Researcher: The target is a VapC family toxin from a type II toxin-antitoxin system of Gracilinema caldarium: MIIVLDASAGIEIGLGRENSQRYRETLEKATKIITSDLYKAEVTNVLWKYVKEKLLNKDEALQRLQYCLNLIDEFIDIADNNYESLIESIR

The starting design is a minibinder of 63 residues: MNVRVEFEFEEILEEASEEAKKLLEKLKNSKSEEEKIKLAIMLQELLKEEFGPGVTVLFIIED

Structure prediction before any mutation:
């Protein structure tokens, strides 16, 4: 079973939010967890925002970032330059 | 091969654009694991554009 995770789910887990346990239980069933190569940037941006808003200090944010990245087994390079072409080709 | 969506996708799918629905159909009908993964990532991005960055979508690809 392969799971394709998005950044908002990764953040939910990394910050220990309300749905974190449900998401972790789902991920435990996976043989591989895959996401976009954009995931790292998206997660970093959210955690940095938390530091700016003083919801986390820098050390906490780095610890949470490492946890979010450790959820992922493989990052897929999906360059946005092909995104619109793929959408049109579906027609 | 089966694709299941966890969390909020099913409700979002009913309200999704025709482009998103066609992408989902292509994802379901693809026989390549690699293609399914790429299509799933692209569909996640499209849904975030349509419904906002707070949308959580997990795709489960089996067999």
């Amino acid at each position: 079973m392969i799971i394709v995770l998005d950044a908002s789910a990764g953040i939910e887990i990394g910050l220990g939010r309300e749905n974190s346990q449900r998401y972790r239980e789902t991920l435990e069933k996976a043989t591989k967890i895959i996401t976009s190569d954009l995931y790292k940037a998206e997660v970093t941006n959210v955690l940095w925002k938390y530091v700016k808003e003083k919801l986390l200090n820098k050390d906490e944010a780095l610890q949470r970032l490492q946890y979010c990245l450790n959820l992922i087994d493989e990052f897929i390079d999906i360059a946005d330059n092909n995104y619109e072409s793929l959408i049109e080709s579906i027609r | 091969m089966n694709v299941r969506v966890e969390f909020e996708f099913e409700e979002i799918l009913e309200e999704a654009s025709e482009e998103a629905k066609k992408l989902l159909e292509k994802l379901k009908n693809s026989k390549s694991e690699e293609e399914k993964i790429k299509l799933a990532i692209m569909l996640q991005e499209l849904l975030k554009e349509e419904f906002g960055p707070g949308v959580t979508v997990l795709f489960i690809i089996e067999d």

Where do they meet?

Modeller: Binder strand 2 and the preceding loop run along target residues M1 to S8, making backbone hydrogen bonds. Binder helix 3 covers a largely hydrophobic surface that includes target I2, V4, I34, I76, I78, Y83 and L86, while helix 2 reaches target I90. Every structure here, like every gain, loss or unchanged result, is computed rather than measured.

Researcher: What do the binder substitutions I37→R and E45→R do?

Modeller: Together they are predicted to be deleterious, so the starting design remains the baseline. In helix 3, R45 replaces a like-charge approach to target E42 with a salt bridge to target D80. R37, however, loses packing on target I2 and V4 and brings its positive charge near target K32, which may outweigh that bridge.

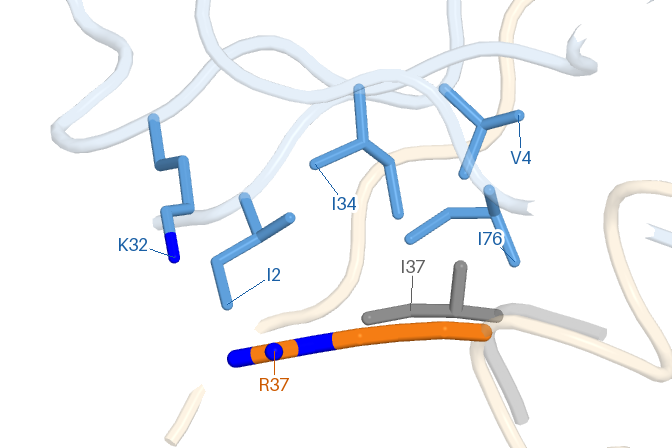
I37→R beside target I2, V4, K32 and I34, with the old side chain gray, the new one orange and target residues blue. Only one of the repeated predictions is pictured each time, with dashes for its possible hydrogen bonds; the text follows the consensus of the predictions, so the two can differ.

Researcher: And I37→V alone?

Modeller: It is predicted to be neutral and is not kept. Valine no longer reaches target I2 but still meets V4 and I34, suggesting that a smaller hydrophobic side chain suffices.

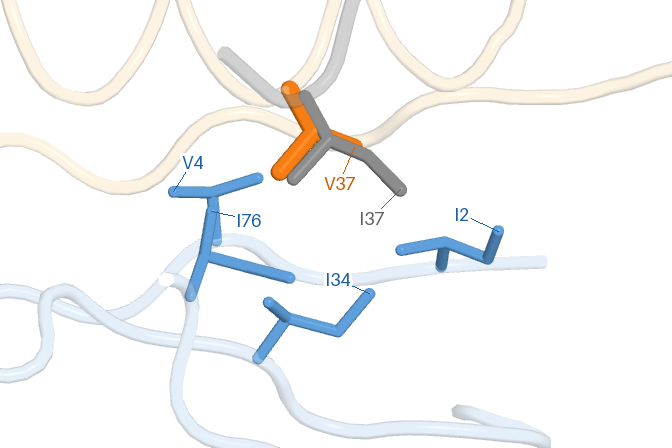
I37→V with target I2, V4, I34 and I76.

Researcher: How about K22→E with T56→P?

Modeller: This variant ranks about level, leaving the baseline in place. Position 22 in helix 2 has no lasting target contact either way. In the loop, proline gives up threonine's hydrogen bond to target S8 but rests against S8, A9 and Y23. New backbone bonds from binder P53 and V57 may compensate.

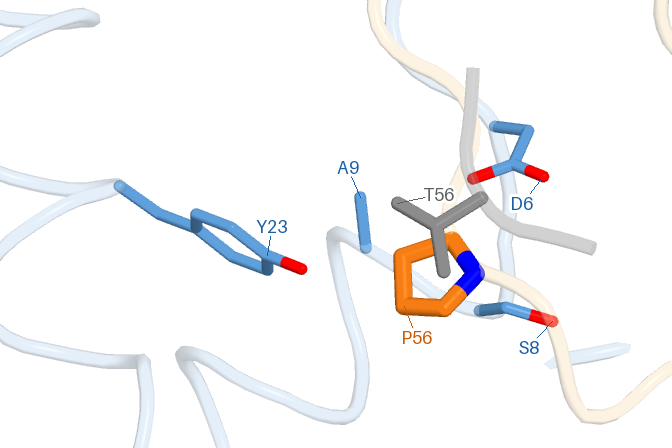
T56→P with target D6, S8, A9 and Y23.

Researcher: What about K38→L and V57→N?

Modeller: Predicted affinity hardly moves, and neither is retained. L38 in helix 3 gains packing against target N81 and L86, and N57 still bonds to target D6 through its backbone. Binder T56, meanwhile, loses its hydrogen bond to target S8.

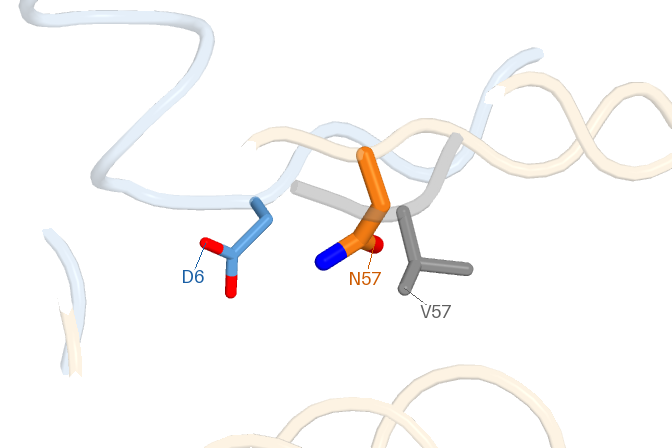
V57→N beside target D6.

Researcher: What happens with E45→M, T56→P, V57→T and L58→M?

Modeller: Predicted affinity rises, and all four enter the baseline. M45 removes the negative charge near target E42 and meets target I78. P56 sits against target S8, A9 and Y23, while T57 bonds to target D6 through both backbone and hydroxyl. In strand 2, leucine touches only target L5, whereas the longer, flexible M58 spans I3, L5, Y23 and T26. No substitution can be credited alone.

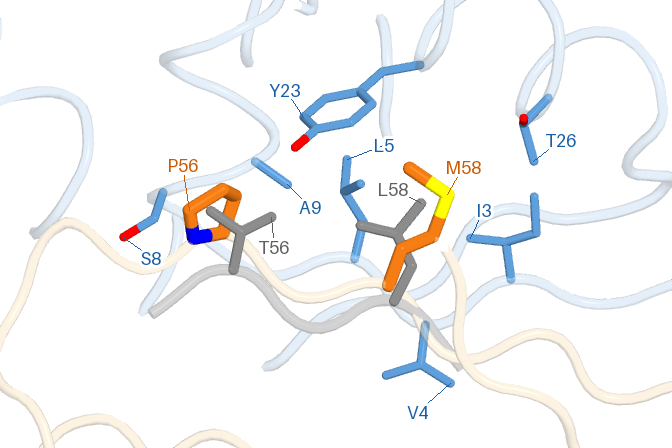
L58→M and T56→P with target I3, L5, S8, A9, Y23 and T26.

Researcher: How do R4→Q, E34→S, I37→M and I41→M fare?

Modeller: The variant ranks lower and is dropped. Binder positions 4 and 34 have little or no target contact. In helix 3, M37 loses target V4, while M41 adds target V4, T35 and I78 to isoleucine's contacts with S36 and I76. This broader packing does not explain the decline.

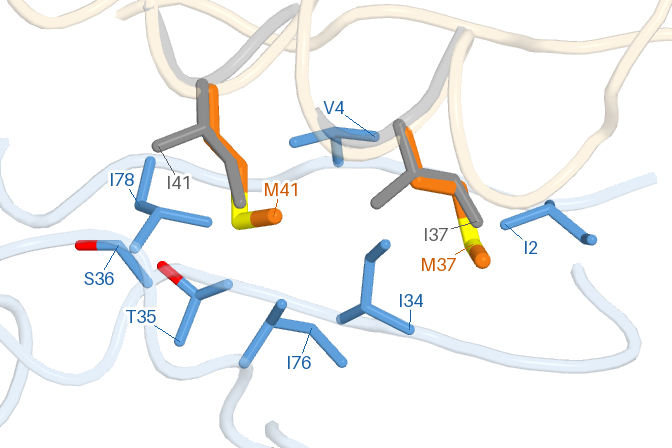
I41→M and I37→M with target I2, V4, I34, S36, I76 and I78.

Researcher: And V55→L with F59→I?

Modeller: The pair is predicted to be beneficial, and both are carried forward. Loop position 55 only grazes target D6 and S8 either way, and strand position 59 keeps its backbone bond to target V4. Binder E6 gains a salt bridge to target R22, while binder I37 loses target I2 and V4. These contacts offer no clear cause.

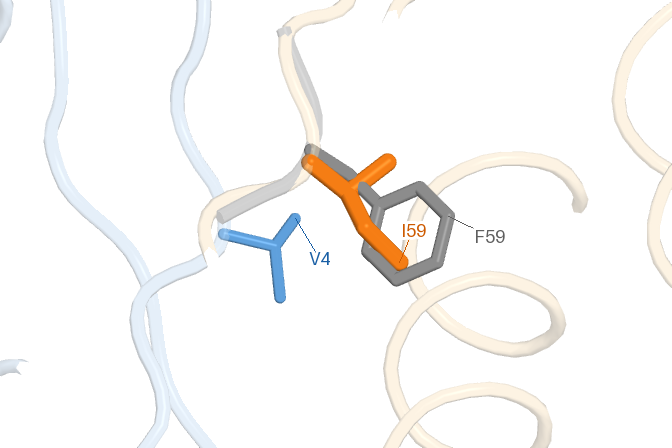
F59→I beside target V4.

Researcher: What does L55→N do?

Modeller: It is expected to make little difference, so leucine stays. Asparagine also just brushes target D6 and S8, consistent with a side chain at the margin of the interface.

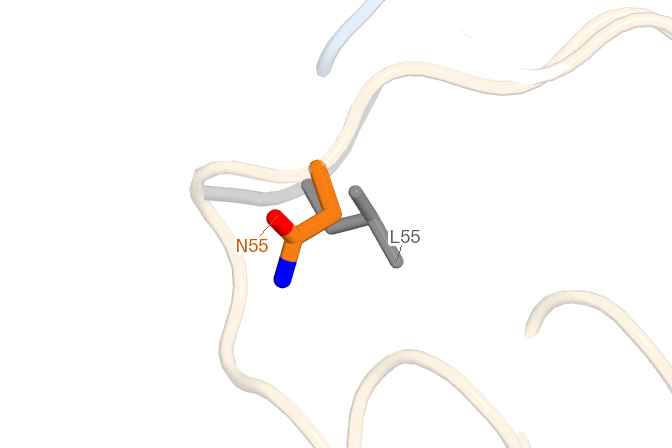
L55→N, with no target residue near enough to be drawn.

Researcher: How about E8→K and E33→Q?

Modeller: They are predicted to be neutral together and are not adopted. In helix 1, lysine loses glutamate's hydrogen bond to target N19 and only skims that region. Q33 lies against target I2 as glutamate does, so that contact seems not to need a charge.

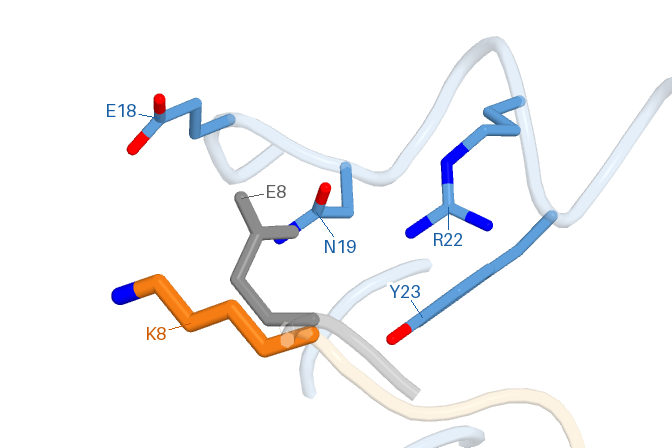
E8→K with target E18, N19, R22 and Y23.

Researcher: And E35→D?

Modeller: The variant ranks about the same, and the baseline stands. This helix 3 side chain shortens but keeps its charge, and neither version contacts the target steadily.

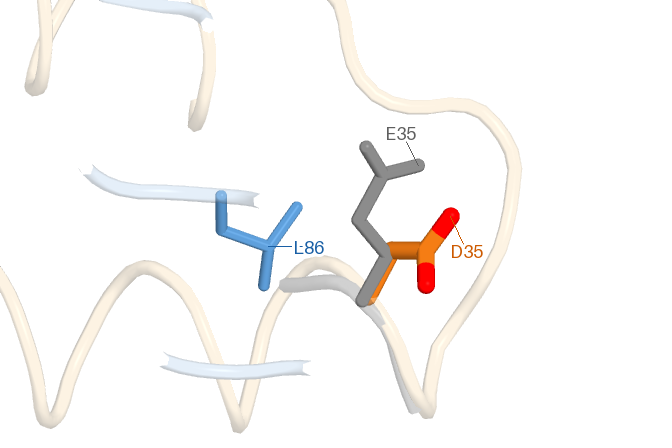
E35→D with target L86.

Researcher: What comes of K26→A and P56→Y?

Modeller: They are expected to hurt and are discarded. In helix 2, A26 touches target I90 but loses lysine's hydrogen bond to target S89. Y56 retains proline's partners, adding target E12 and a hydrogen bond to target N19. Elsewhere, binder L23 and M45 lose target I90 and I78, respectively. Those losses may outweigh what the large ring adds.

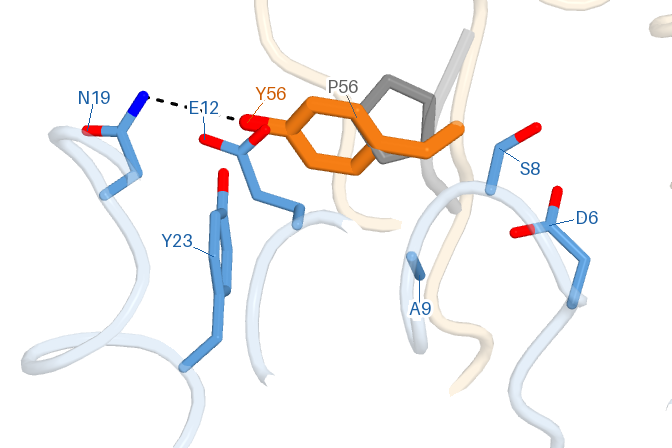
P56→Y with target S8, A9, E12, N19 and Y23.

Researcher: What about E6→N?

Modeller: Predicted affinity rises sharply, and N6 joins the baseline. This loop residue gives up a salt bridge to target R22 and only grazes target Y23. However, binder E8 gains a hydrogen bond and packing with Y23, and binder K26 gains target I90. The benefit may be indirect, with removal of a nearby negative charge letting E8 settle against the target.

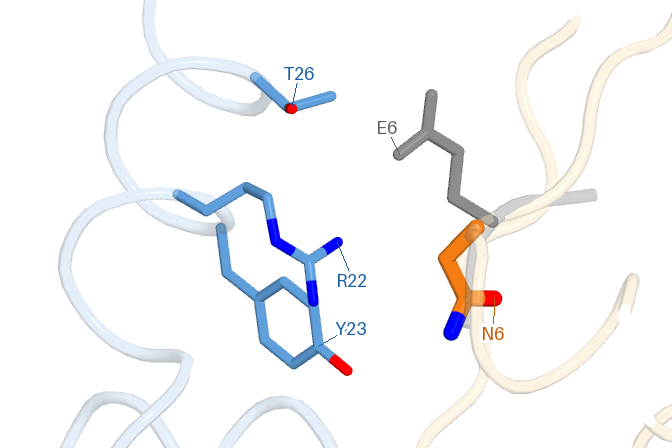
E6→N with target R22, Y23 and T26.

Researcher: And E62→V?

Modeller: It is predicted to destabilize the complex strongly, so glutamate stays. This strand 2 position exchanges packing on target M1 for a backbone bond to target I2. Binder E8 loses its bond to target N19 and packing on Y23, and binder L39 loses target L86. A change at the strand's end may therefore shift how the whole binder sits.

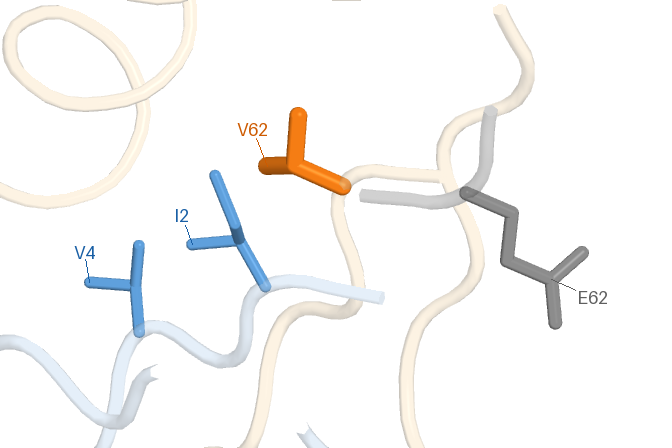
E62→V with target I2 and V4, the old binder overlaid on the new pose.

Researcher: How do N6→L, E8→I, K26→L and Q44→V fare?

Modeller: The variant ranks far lower and is rejected. L6 gains packing on target R22 and Y23, but I8 loses hydrogen bonds to target N19 and Y23 and a salt bridge to R22. L26 leaves target S89 and I90, and V44 touches target D6 without glutamine's bond to the V4 backbone. Hydrocarbon side chains cannot replace these polar links, which plausibly explains the drop.

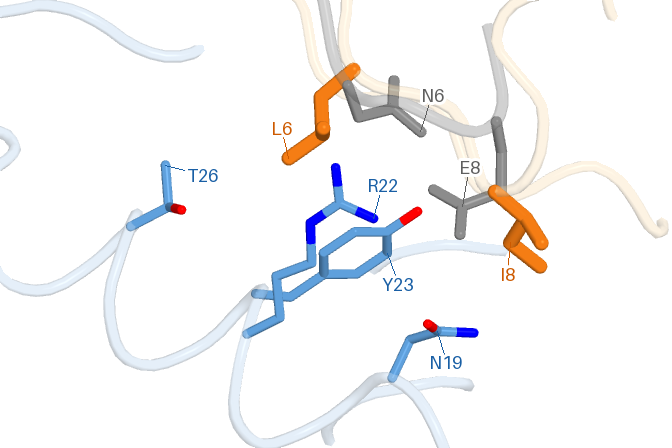
E8→I and N6→L with target N19, R22, Y23 and T26.

Researcher: What happens with E33→Y and Q44→Y?

Modeller: Predicted affinity falls, and neither is kept. Y33 adds target K32 to its contact with I2. Y44 lies against target V4 and D6 and bonds to D6, replacing the bond to the V4 backbone. Binder E8 and E19 lose polar links to target N19 and R91, respectively, so fitting the rings into helix 3 may disturb other contacts.

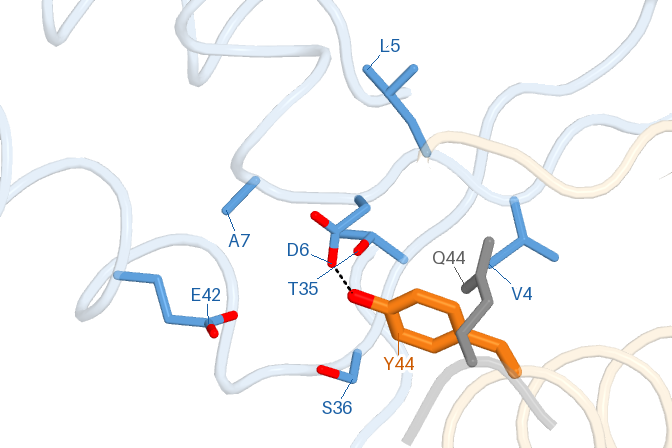
Q44→Y with target V4, D6, S36 and E42.

Researcher: What about K26→V, I37→Y, M58→Y and I60→Y?

Modeller: The set is predicted to be strongly deleterious, leaving the baseline unchanged. V26 keeps target I90 but loses the bond to S89, while Y37 adds target I2. In strand 2, both Y58 and Y60 lose target I3. Rigid rings may fit that surface less well than aliphatic chains, though their effect is not isolated.

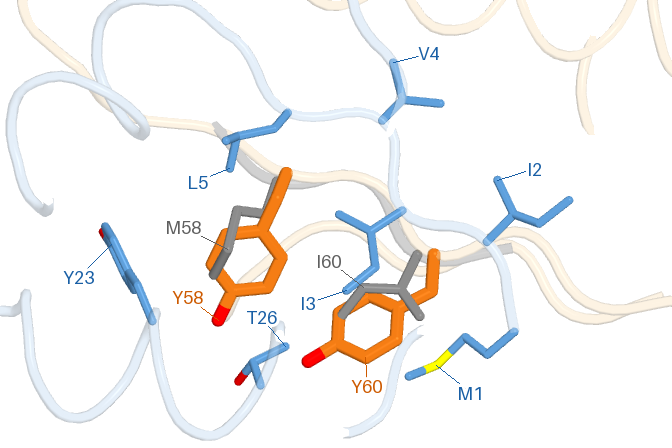
M58→Y and I60→Y with target M1, I3, L5, Y23 and T26.

Researcher: And I41→L with I59→Y?

Modeller: They are expected to hurt considerably and are not retained. L41 keeps target S36 and I76 and adds V4 and T35, while Y59 preserves the backbone bond to target V4. The contacts do not account for so large a drop.

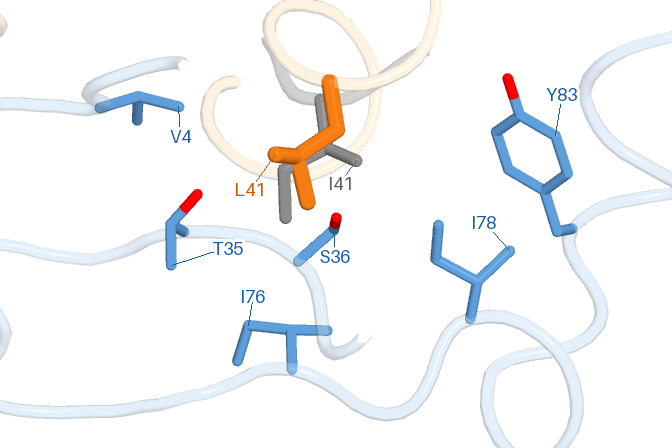
I41→L with target V4, T35, S36 and I76.

Researcher: What do E19→Q, L23→M, I41→Y and I59→K do?

Modeller: This variant ranks far lower and is set aside. In the baseline, these positions supply a salt bridge to target R91, packing on target I90, S36 and I76, and a backbone bond to target V4. The variant cannot be placed reliably on the target, so its contacts are unknown.

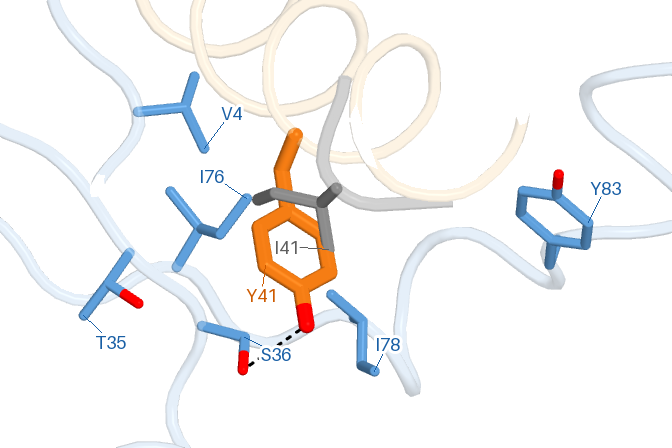
I41→Y with target V4, S36, I76 and I78.

Researcher: How about K38→L and M58→H?

Modeller: Predicted affinity falls steeply, and both are dropped. L38 keeps target L86 but loses Y83. H58 keeps target L5 and Y23 but loses I3 and T26. Since K38→L appears in an earlier neutral variant, the more polar histidine is the likelier cause, though that comparison involves a different baseline.

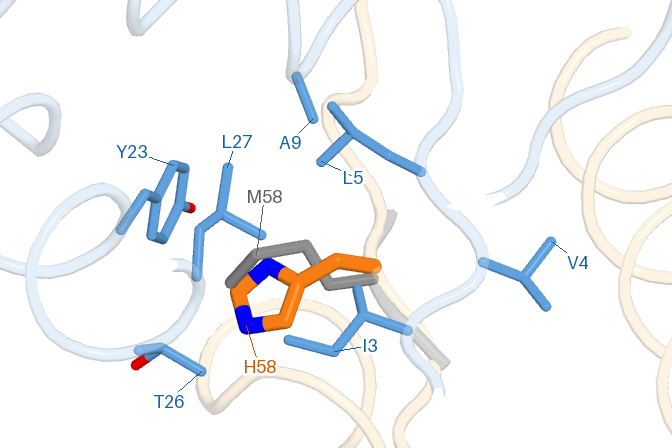
M58→H with target I3, L5, Y23 and T26.

Researcher: Which design ranks highest overall?

Modeller: The one carrying E6→N, E45→M, V55→L, T56→P, V57→T, L58→M and F59→I ranks far above the start and has a confidently predicted interface: MNVRVNFEFEEILEEASEEAKKLLEKLKNSKSEEEKIKLAIMLQMLLKEEFGPGLPTMIIIED

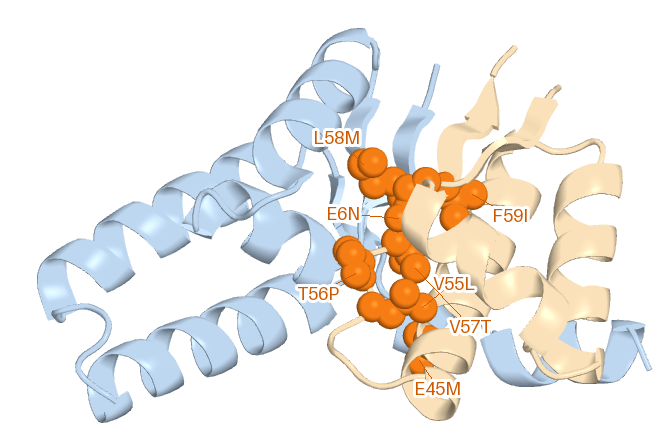
The final complex, with the target pale blue, the binder pale orange and side chains that differ from the start as orange spheres.

Researcher: What does this target want from a binder?

Modeller: The predictions favor backbone pairing from binder T57, I59 and I61 to target D6, V4 and I2, with aliphatic M58 and I60 covering target I3. They favor a compact residue at binder position 56, and glutamate over valine at 62. Along helix 3, the preferred design places nonaromatic hydrophobic residues at 37, 41, 42 and 45 against target I34, I76, L86 and I78, respectively.

Around that core, the predictions favor polar links: binder E8 to target N19, R22 and Y23, binder K26 to target S89, and binder Q44 to the target V4 backbone, although lysine is tolerated at 8 in an earlier baseline. Asparagine over glutamate at binder position 6 is the clearest single gain.

They disfavor variants that strip those polar links, put arginine at binder positions 37 and 45, replace I41, or introduce aromatic rings at 44, 56 or 58 to 60. Those cautions come from combined substitutions, so each is less certain individually.